Engineer: We start with a nanobody against a heat shock cognate protein from Echinococcus granulosus.

Target: MRNSIAIANDKGRLTEEEIEQIVNAAEKFKQADKKQKSRIEARIVLENCIFSIRRKMKEGEMKQKASEEATKDILTMCETTWKWINTDEDATKEDYDLKRTNLETLVSFLVATQNPHS

Starting binder: QVQLVESGGGLVQAGGSLRLSCAASGSIFLTVRAGWYRQAPGKQRELVATIRLAGSTNYADSVKGRFTISRDNAKNTVYLQMNSLKPEDTAVYYCRHLIIPGGVVGDYWGQGTQVTVSS

This is the structural model for those sequences.
């Protein structure tokens, strides 16, 4: 009879290769969790960026500084980015960070070029 | 590096139609404004049409009612639908994108596409 129980009960010891495989698998799980956390954090930062911009466009200094045309462009980009967040299944941390950077740059550019001075 | 690729030009009889396309490729992320310009031999380059991010458009008087600019933000592509073409529309057409590639605003031009309208 083949000794499948004896192999499994070979003094209850794992081979060096089996130990190495277990260690490698544990390290892959650790790296995957870290990457997922970073991705989720970047998504939340982008979502908060969108909320902050929308609020500023409704009240305060930015409402007074931005032209009607600039406001439409900024709010359109916020809406497009929000829809992208909720539809793109494969977005990475880098994708979220890039979307945030572009949104912030758009706001700064449009407000700076549309700013009336007294 | 951002590159703009125009297509859709060619030869057409007066009264006909053409649709130009201009796709932005490379590491581009946002087109803030885009437009079409044209230059006939011996003439200065002139504005034809522009479109903003939210869709607001502006047209040269000579093309109002005949040309329509549009954009597809997902493809970073701008279009010019040219109807009721006249021999006077004969020119090289250039697209222009004002783009934010990773936090810096850049101004980019296509290489041009020939449009020829025969009488």
């Amino acid at each position: 009879m083949r000794n499948s129980i004896a192999i499994a009960n070979d003094k209850g010891r794992l081979t060096e290769e089996e130990i190495e495989q277990i260690v490698n698998a544990a390290e892959k799980f650790k790296q995957a969790d870290k990457k997922q956390k970073s991705r989720i954090e970047a998504r939340i930062v982008l979502e908060n960026c969108i909320f902050s911009i929308r609020r500023k466009m409704k009240e305060g200094e930015m409402k007074q500084k931005a032209s009607e045309e600039a406001t439409k462009d900024i709010l359109t980009m916020c809406e497009t980015t929000w829809k992208w967040i909720n539809t793109d299944e494969d977005a990475t941390k880098e994708d979220y960070d890039l979307k945030r950077t572009n949104l912030e740059t758009l706001v700064s550019f449009l407000v700076a070029t549309q700013n009336p001075h007294s | 590096q951002v590159q703009l690729v125009e297509s859709g030009g060619g030869l057409v009889q007066a009264g006909g139609s053409l649709r130009l396309s201009c796709a932005a490729s490379g590491s581009i992320f946002l087109t803030v404004r885009a437009g079409w310009y044209r230059q006939a031999p011996g003439k200065q380059r002139e504005l034809v049409a522009t479109i903003r991010l939210a869709g607001s458009t502006n047209y040269a008087d000579s093309v109002k009612g005949r040309f329509t600019i549009s954009r597809d933000n997902a493809k970073n592509t701008v279009y010019l639908q040219m109807n009721s073409l006249k021999p006077e529309d004969t020119a090289v057409y250039y697209c222009r994108h004002l783009i934010i590639p990773g936090g810096v605003v850049g101004d980019y031009w296509g290489q041009g596409t020939q449009v020829t309208v025969s009488s």

How does it sit?

Analyst: Across a helical surface. The binder's Leu30, Val32 and Leu53 cover target Met77, Leu106 and Phe109 between them. In CDR2, Arg52 forms a salt bridge with target Asp73, which also hydrogen-bonds to the Ala54 backbone. In CDR3, Leu98 and Val105 meet target Phe109, while Ile100 lies against target Asn102, Thr105 and Leu106. Numbering is sequential along each chain. Every structure and binding effect here is computed, not measured.

Engineer: Take the best design so far as each mutant's parent. True or false: R52F/L53S changes binding very little.

Analyst: False; predicted binding deteriorates sharply, and no reliable pose emerges. Phenylalanine cannot keep the salt bridge to target Asp73, and serine offers little to target Met77 and Leu106. Either substitution could be responsible.

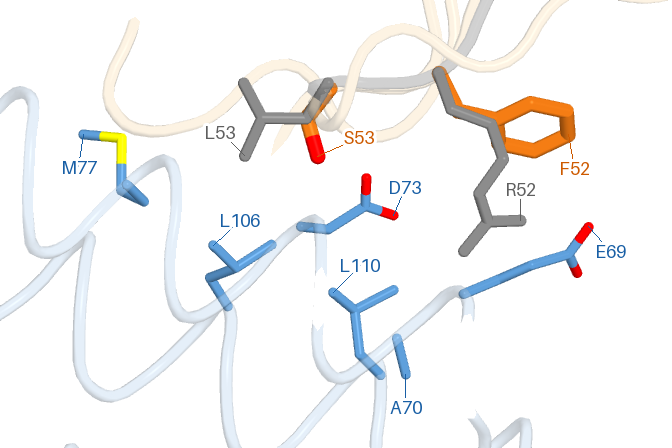
R52F/L53S laid onto the parent's pose near target Glu69, Asp73, Met77 and Leu106, with old side chains gray, new ones orange and target residues blue. These views use one predicted model apiece and draw its polar contacts as dashes; a bond that most other predictions lack is treated as absent in the text.

Engineer: Is R52F/G102K tolerated without loss of affinity?

Analyst: No, predicted affinity falls steeply, again without a dependable pose. Binder Gly102 only grazes the target in the parent. Losing Arg52 is the shared suspect, though lysine may add its own cost.

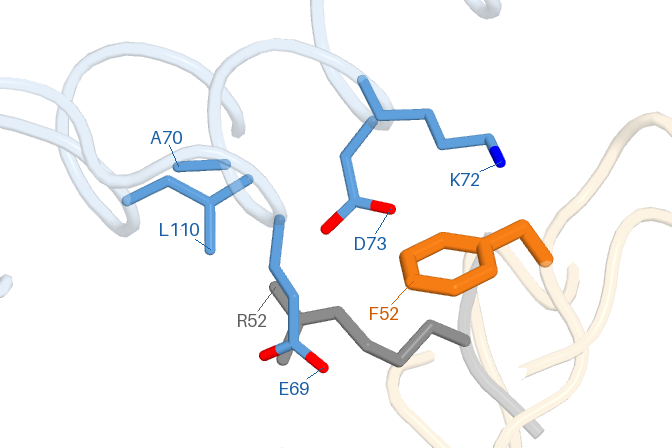
R52F near target Glu69, Lys72 and Asp73.

Engineer: Tell me plainly whether R52W helps or harms.

Analyst: It harms predicted binding badly, leaving the pose uncertain. This substitution isolates position 52. A large neutral ring apparently cannot replace a positive charge beside the target's acidic Glu69 and Asp73.

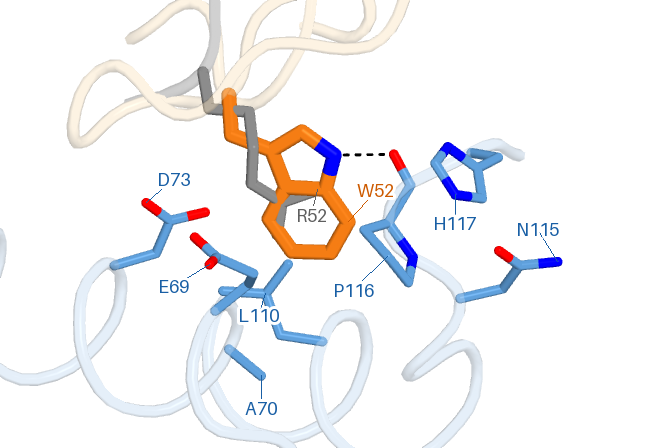
R52W near target Glu69, Asp73 and Leu110.

Engineer: Does L30I improve recognition of the target?

Analyst: Yes, predicted recognition improves, and this becomes the parent. CDR1 residue 30 keeps target Met77 and gives up Leu106. Meanwhile, binder Phe29 gains target Met77, Val32 gains Leu110, and Leu53 gains Thr76. Isoleucine branches closer to the backbone, which may help its neighbours settle.

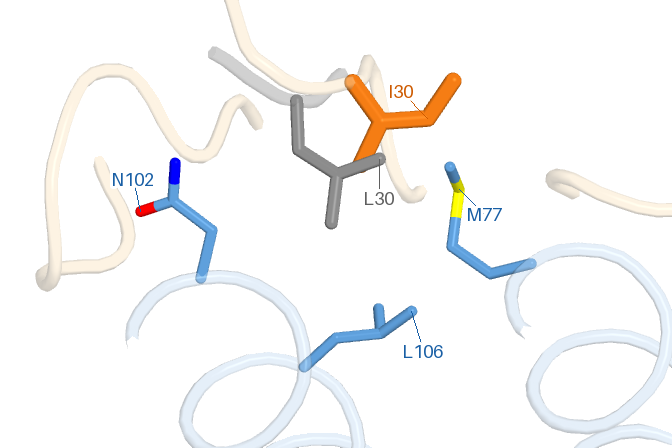
L30I beside target Met77, Asn102 and Leu106.

Engineer: True or false: R52Y/A54F makes little difference.

Analyst: False; modelled binding is far weaker, with no trustworthy pose. The salt bridge is no longer possible, and a ring may crowd the spot where Ala54 nestles against target Lys72 and Asp73.

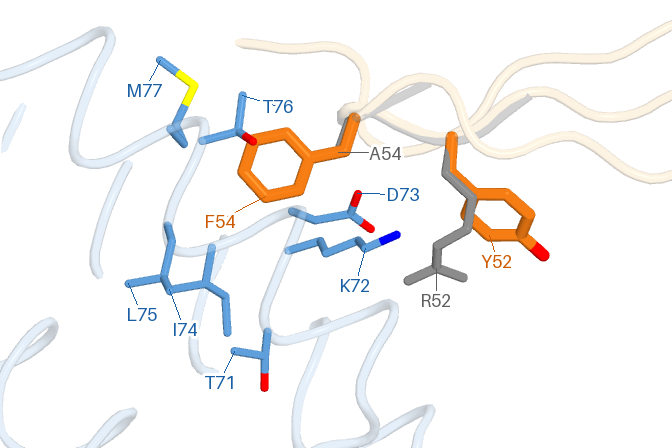
R52Y/A54F laid onto the parent's pose near target Lys72, Asp73 and Thr76.

Engineer: Does affinity survive L53A/S56M in CDR2?

Analyst: No, the predicted loss is large. Leu53 spans target Asp73, Thr76, Met77 and Leu106, whereas alanine merely brushes Met77. Residue 56 stays marginal, moving from target Glu69 to Thr76. The binder shifts, its Val32 taking up target Met77 as Phe29 and Ile30 leave it. Leucine's bulk plausibly holds the original arrangement.

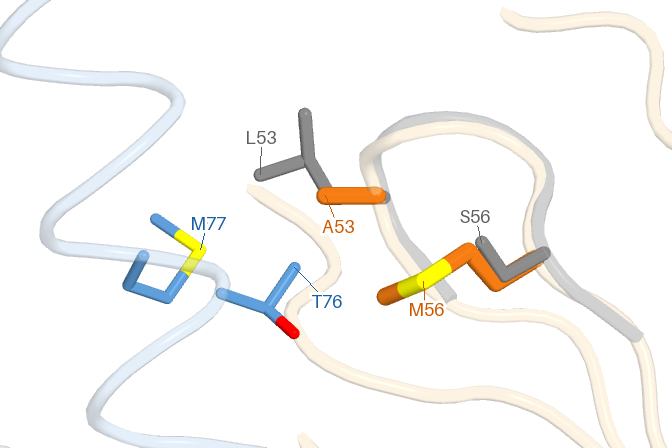
L53A/S56M near target Thr76 and Met77, with the parent laid onto the new pose.

Engineer: Does R52G/V104T help or harm?

Analyst: It harms predicted binding greatly. Glycine loses the salt bridge and hardly reaches target Glu69 or Asp73, while binder Leu53 loses target Thr76. CDR3 residue 104 skims target Thr105 either way, so the missing arginine is the likelier cause.

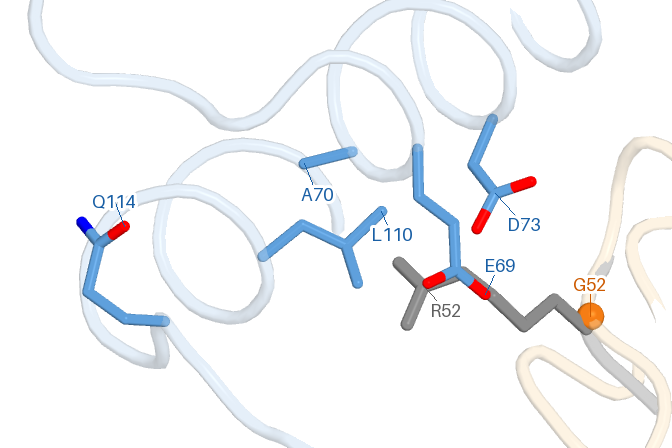
R52G near target Glu69, Ala70 and Asp73.

Engineer: Does L53Y give better recognition?

Analyst: No, predicted recognition worsens. Tyrosine keeps target Asp73, Thr76 and Met77 but misses Leu106. Binder Ala54 gains target Thr76, while Val32 loses Leu110. A flat ring seems to fit this hydrophobic patch less well than leucine.

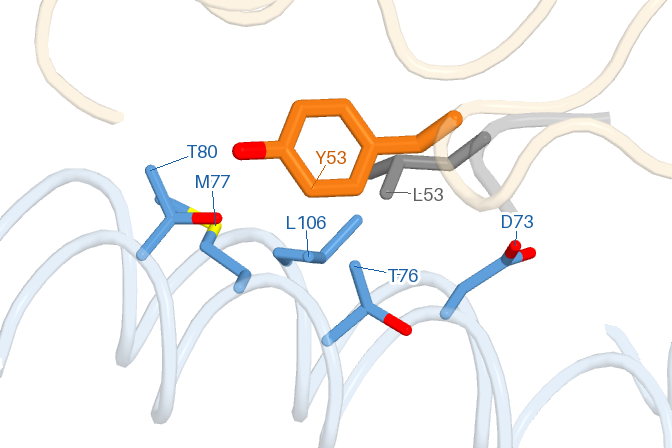
L53Y among target Asp73, Thr76, Met77 and Leu106.

Engineer: True or false: A54P/V105L leaves binding much as it is.

Analyst: False; predicted binding deteriorates heavily, and the pose is unresolved. Proline lacks the backbone NH that could donate a hydrogen bond to target Asp73. Leucine also adds bulk where binder Val105 meets target Phe109, and the two effects cannot be separated.

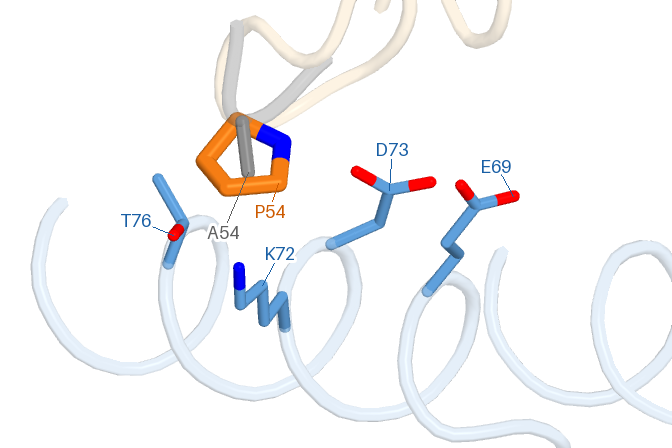
A54P laid onto the parent's pose near target Lys72, Asp73 and Thr76.

Engineer: Is R33H/A54Y tolerated?

Analyst: No, expected affinity drops a long way, with no convincing pose. In the parent, CDR1's Arg33 only skirts target Phe109, Leu110 and Thr113. Tyrosine may be too large for alanine's place beside target Asp73, though histidine could contribute.

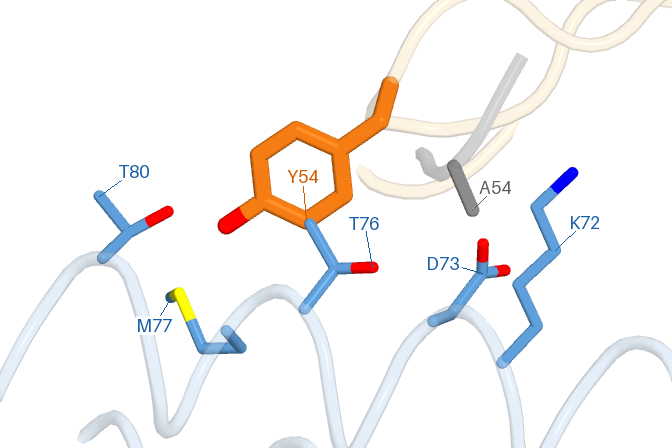
A54Y near target Lys72, Asp73 and Thr76.

Engineer: Plainly, does R52Q/V104A help or harm?

Analyst: It harms predicted binding. Glutamine is polar but shorter than arginine and uncharged, and makes only faint contact with target Glu69 and Asp73. Binder residue 104 stays peripheral. Polarity alone seems insufficient at 52.

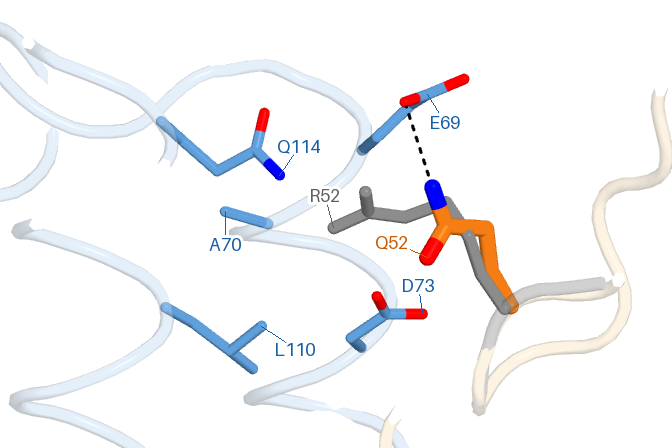
R52Q near target Glu69, Ala70 and Asp73.

Engineer: Does F29L/I100Y improve recognition?

Analyst: No, modelled recognition is much worse, and no firm pose results. In the parent, Phe29 rests against target Met77, Lys99 and Asn102, and Ile100 against target Asn102, Thr105 and Leu106. Shrinking one and enlarging the other may spoil the fit, but neither is tested alone.

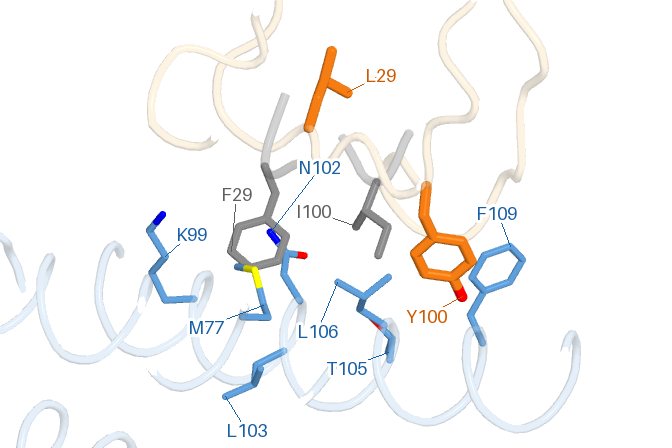
F29L/I100Y near target Met77, Asn102, Thr105 and Leu106.

Engineer: True or false: A54Q/G102H hardly alters binding.

Analyst: False; predicted binding falls sharply, without a credible pose. Both substitutions enlarge small residues, Ala54 beside target Asp73 and Gly102 near target Leu98 and Asn102. Crowding at either is plausible.

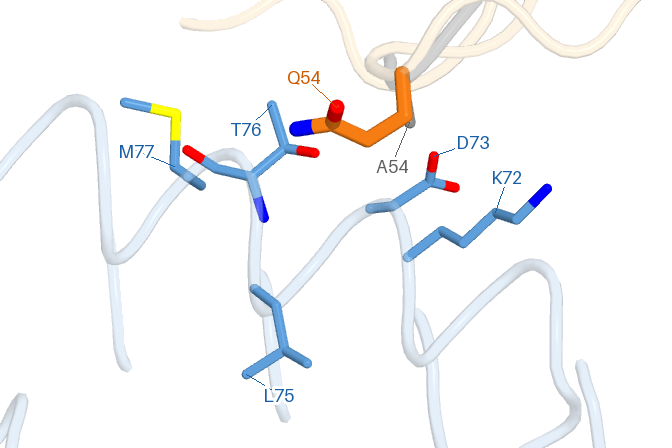
A54Q laid onto the parent's pose near target Lys72, Asp73 and Thr76.

Engineer: Can the binder take R33N/L53N without losing affinity?

Analyst: No, the computed loss is large. Asn33 has no lasting target contact, and Asn53 keeps only target Asp73. Binder Ile28 and Ile30 gain contacts, but Phe29 and Val32 lose some. Asparagine is roughly leucine's size, so its polarity probably suits target Met77 and Leu106 poorly.

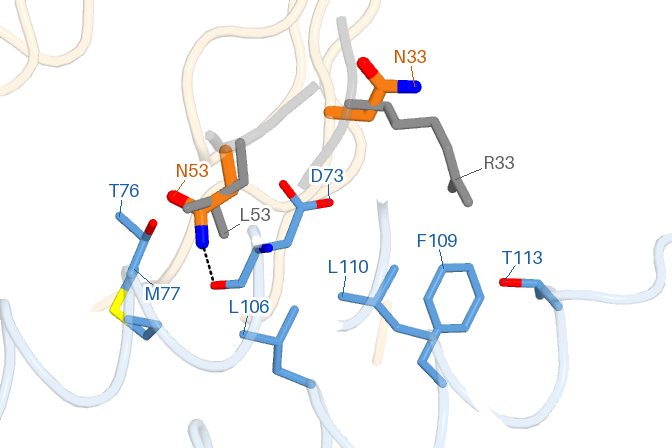
R33N/L53N near target Asp73, Met77, Leu106 and Phe109.

Engineer: Does I28D/G103R help or harm?

Analyst: It helps predicted binding, and both substitutions carry forward. In CDR1, Asp28 lies against target Leu98, where isoleucine had no stable contact. In CDR3, Arg103 meets target Thr101 but loses glycine's backbone hydrogen bonds to target Asn102 and Thr105. Binder Gly102 now bonds to that Asn102, and Ile30 gains it along with Leu106, although Phe29 and Val32 lose contacts. Neither new charge shows a salt bridge, so the benefit may come from the loops resettling.

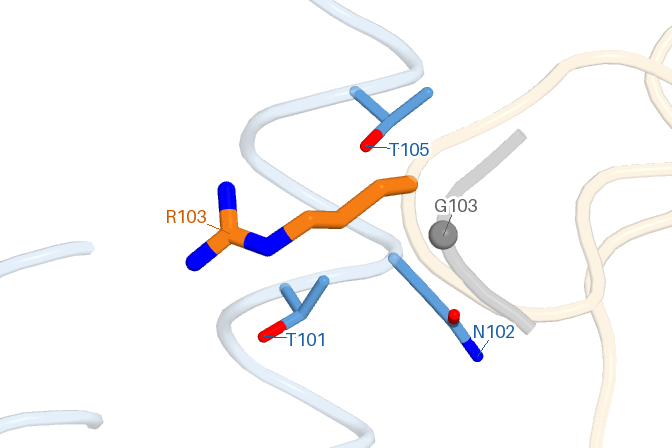
G103R beside target Thr101, Asn102 and Thr105.

Engineer: Does T31I improve recognition?

Analyst: No; predicted recognition is essentially unaffected, so the parent stays. Neither side chain at this CDR1 position engages the target consistently, which probably leaves the extra hydrophobic surface unused.

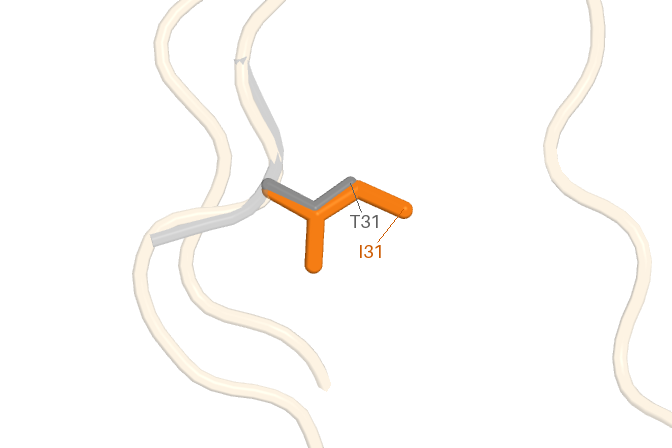
T31I, with no target residue close enough to be drawn.

Engineer: True or false: D28N/P101A changes binding very little.

Analyst: False; predicted binding improves, giving a new parent. Asn28 keeps target Leu98, adds Lys99, and hydrogen-bonds to the target's Asp95 backbone and to Asn102. Unlike aspartate, its side chain can donate hydrogen bonds, and it brings no negative charge near Asp95. Binder residue 101 stays at the fringe. The contacts point to Asn28, though removing proline could also help CDR3.

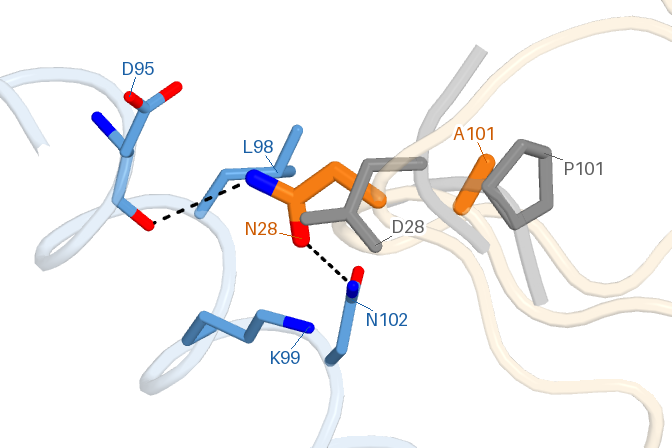
D28N/P101A near target Asp95, Leu98, Lys99 and Asn102.

Engineer: Is L53S/I100V tolerated?

Analyst: No, predicted affinity declines. Ser53 makes only glancing contacts, and Val100 keeps target Asn102 but loses Thr105 and Leu106. The binder shifts: its Arg33 gains a salt bridge with target Asp73, while Asn28 loses target Leu98 and a backbone hydrogen bond to Asn102. Trimming both side chains probably leaves target Leu106 poorly covered.

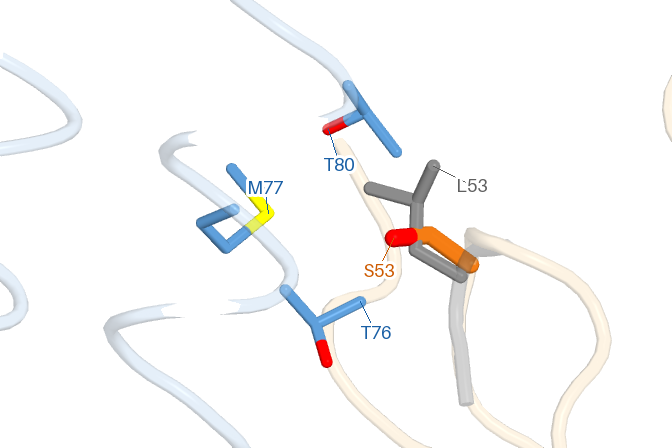
L53S near target Thr76, Met77 and Thr80, with the parent laid onto the new pose.

Engineer: Which design comes out best overall?

Analyst: The one carrying I28N/L30I/P101A/G103R relative to the start. Its predicted binding is far better, and its interface is modelled with confidence.

Final binder: QVQLVESGGGLVQAGGSLRLSCAASGSNFITVRAGWYRQAPGKQRELVATIRLAGSTNYADSVKGRFTISRDNAKNTVYLQMNSLKPEDTAVYYCRHLIIAGRVVGDYWGQGTQVTVSS

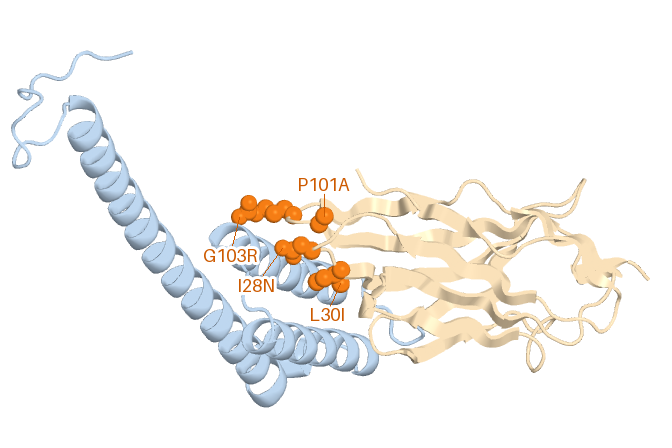
The final complex, with the target pale blue, the binder pale orange and side chains that differ from the start as orange spheres.

Engineer: So what does this target want from a binder?

Analyst: The predictions favor a hydrophobic centre with polar anchors at both ends. At one end, keep the positive Arg52, which finally forms salt bridges with both target Glu69 and Asp73, and a small Ala54 with its backbone free to bond to Asp73.

In the centre, they favor aliphatic side chains: the binder's Ile30 and Leu53 over target Met77 and Leu106, its Ile100 against Leu106, and its Val32, Leu98 and Val105 around target Phe109. At the other end, they favor the binder's Asn28 and the backbone of its Gly102 hydrogen-bonding around target Asn102, with Ala101 and Arg103 retained although neither is tested alone.

Avoid neutral replacements at 52 and small, polar or aromatic ones at 53. Bulk or proline at 54 and resizing Ile100 also look unfavorable, though that evidence comes only from paired substitutions.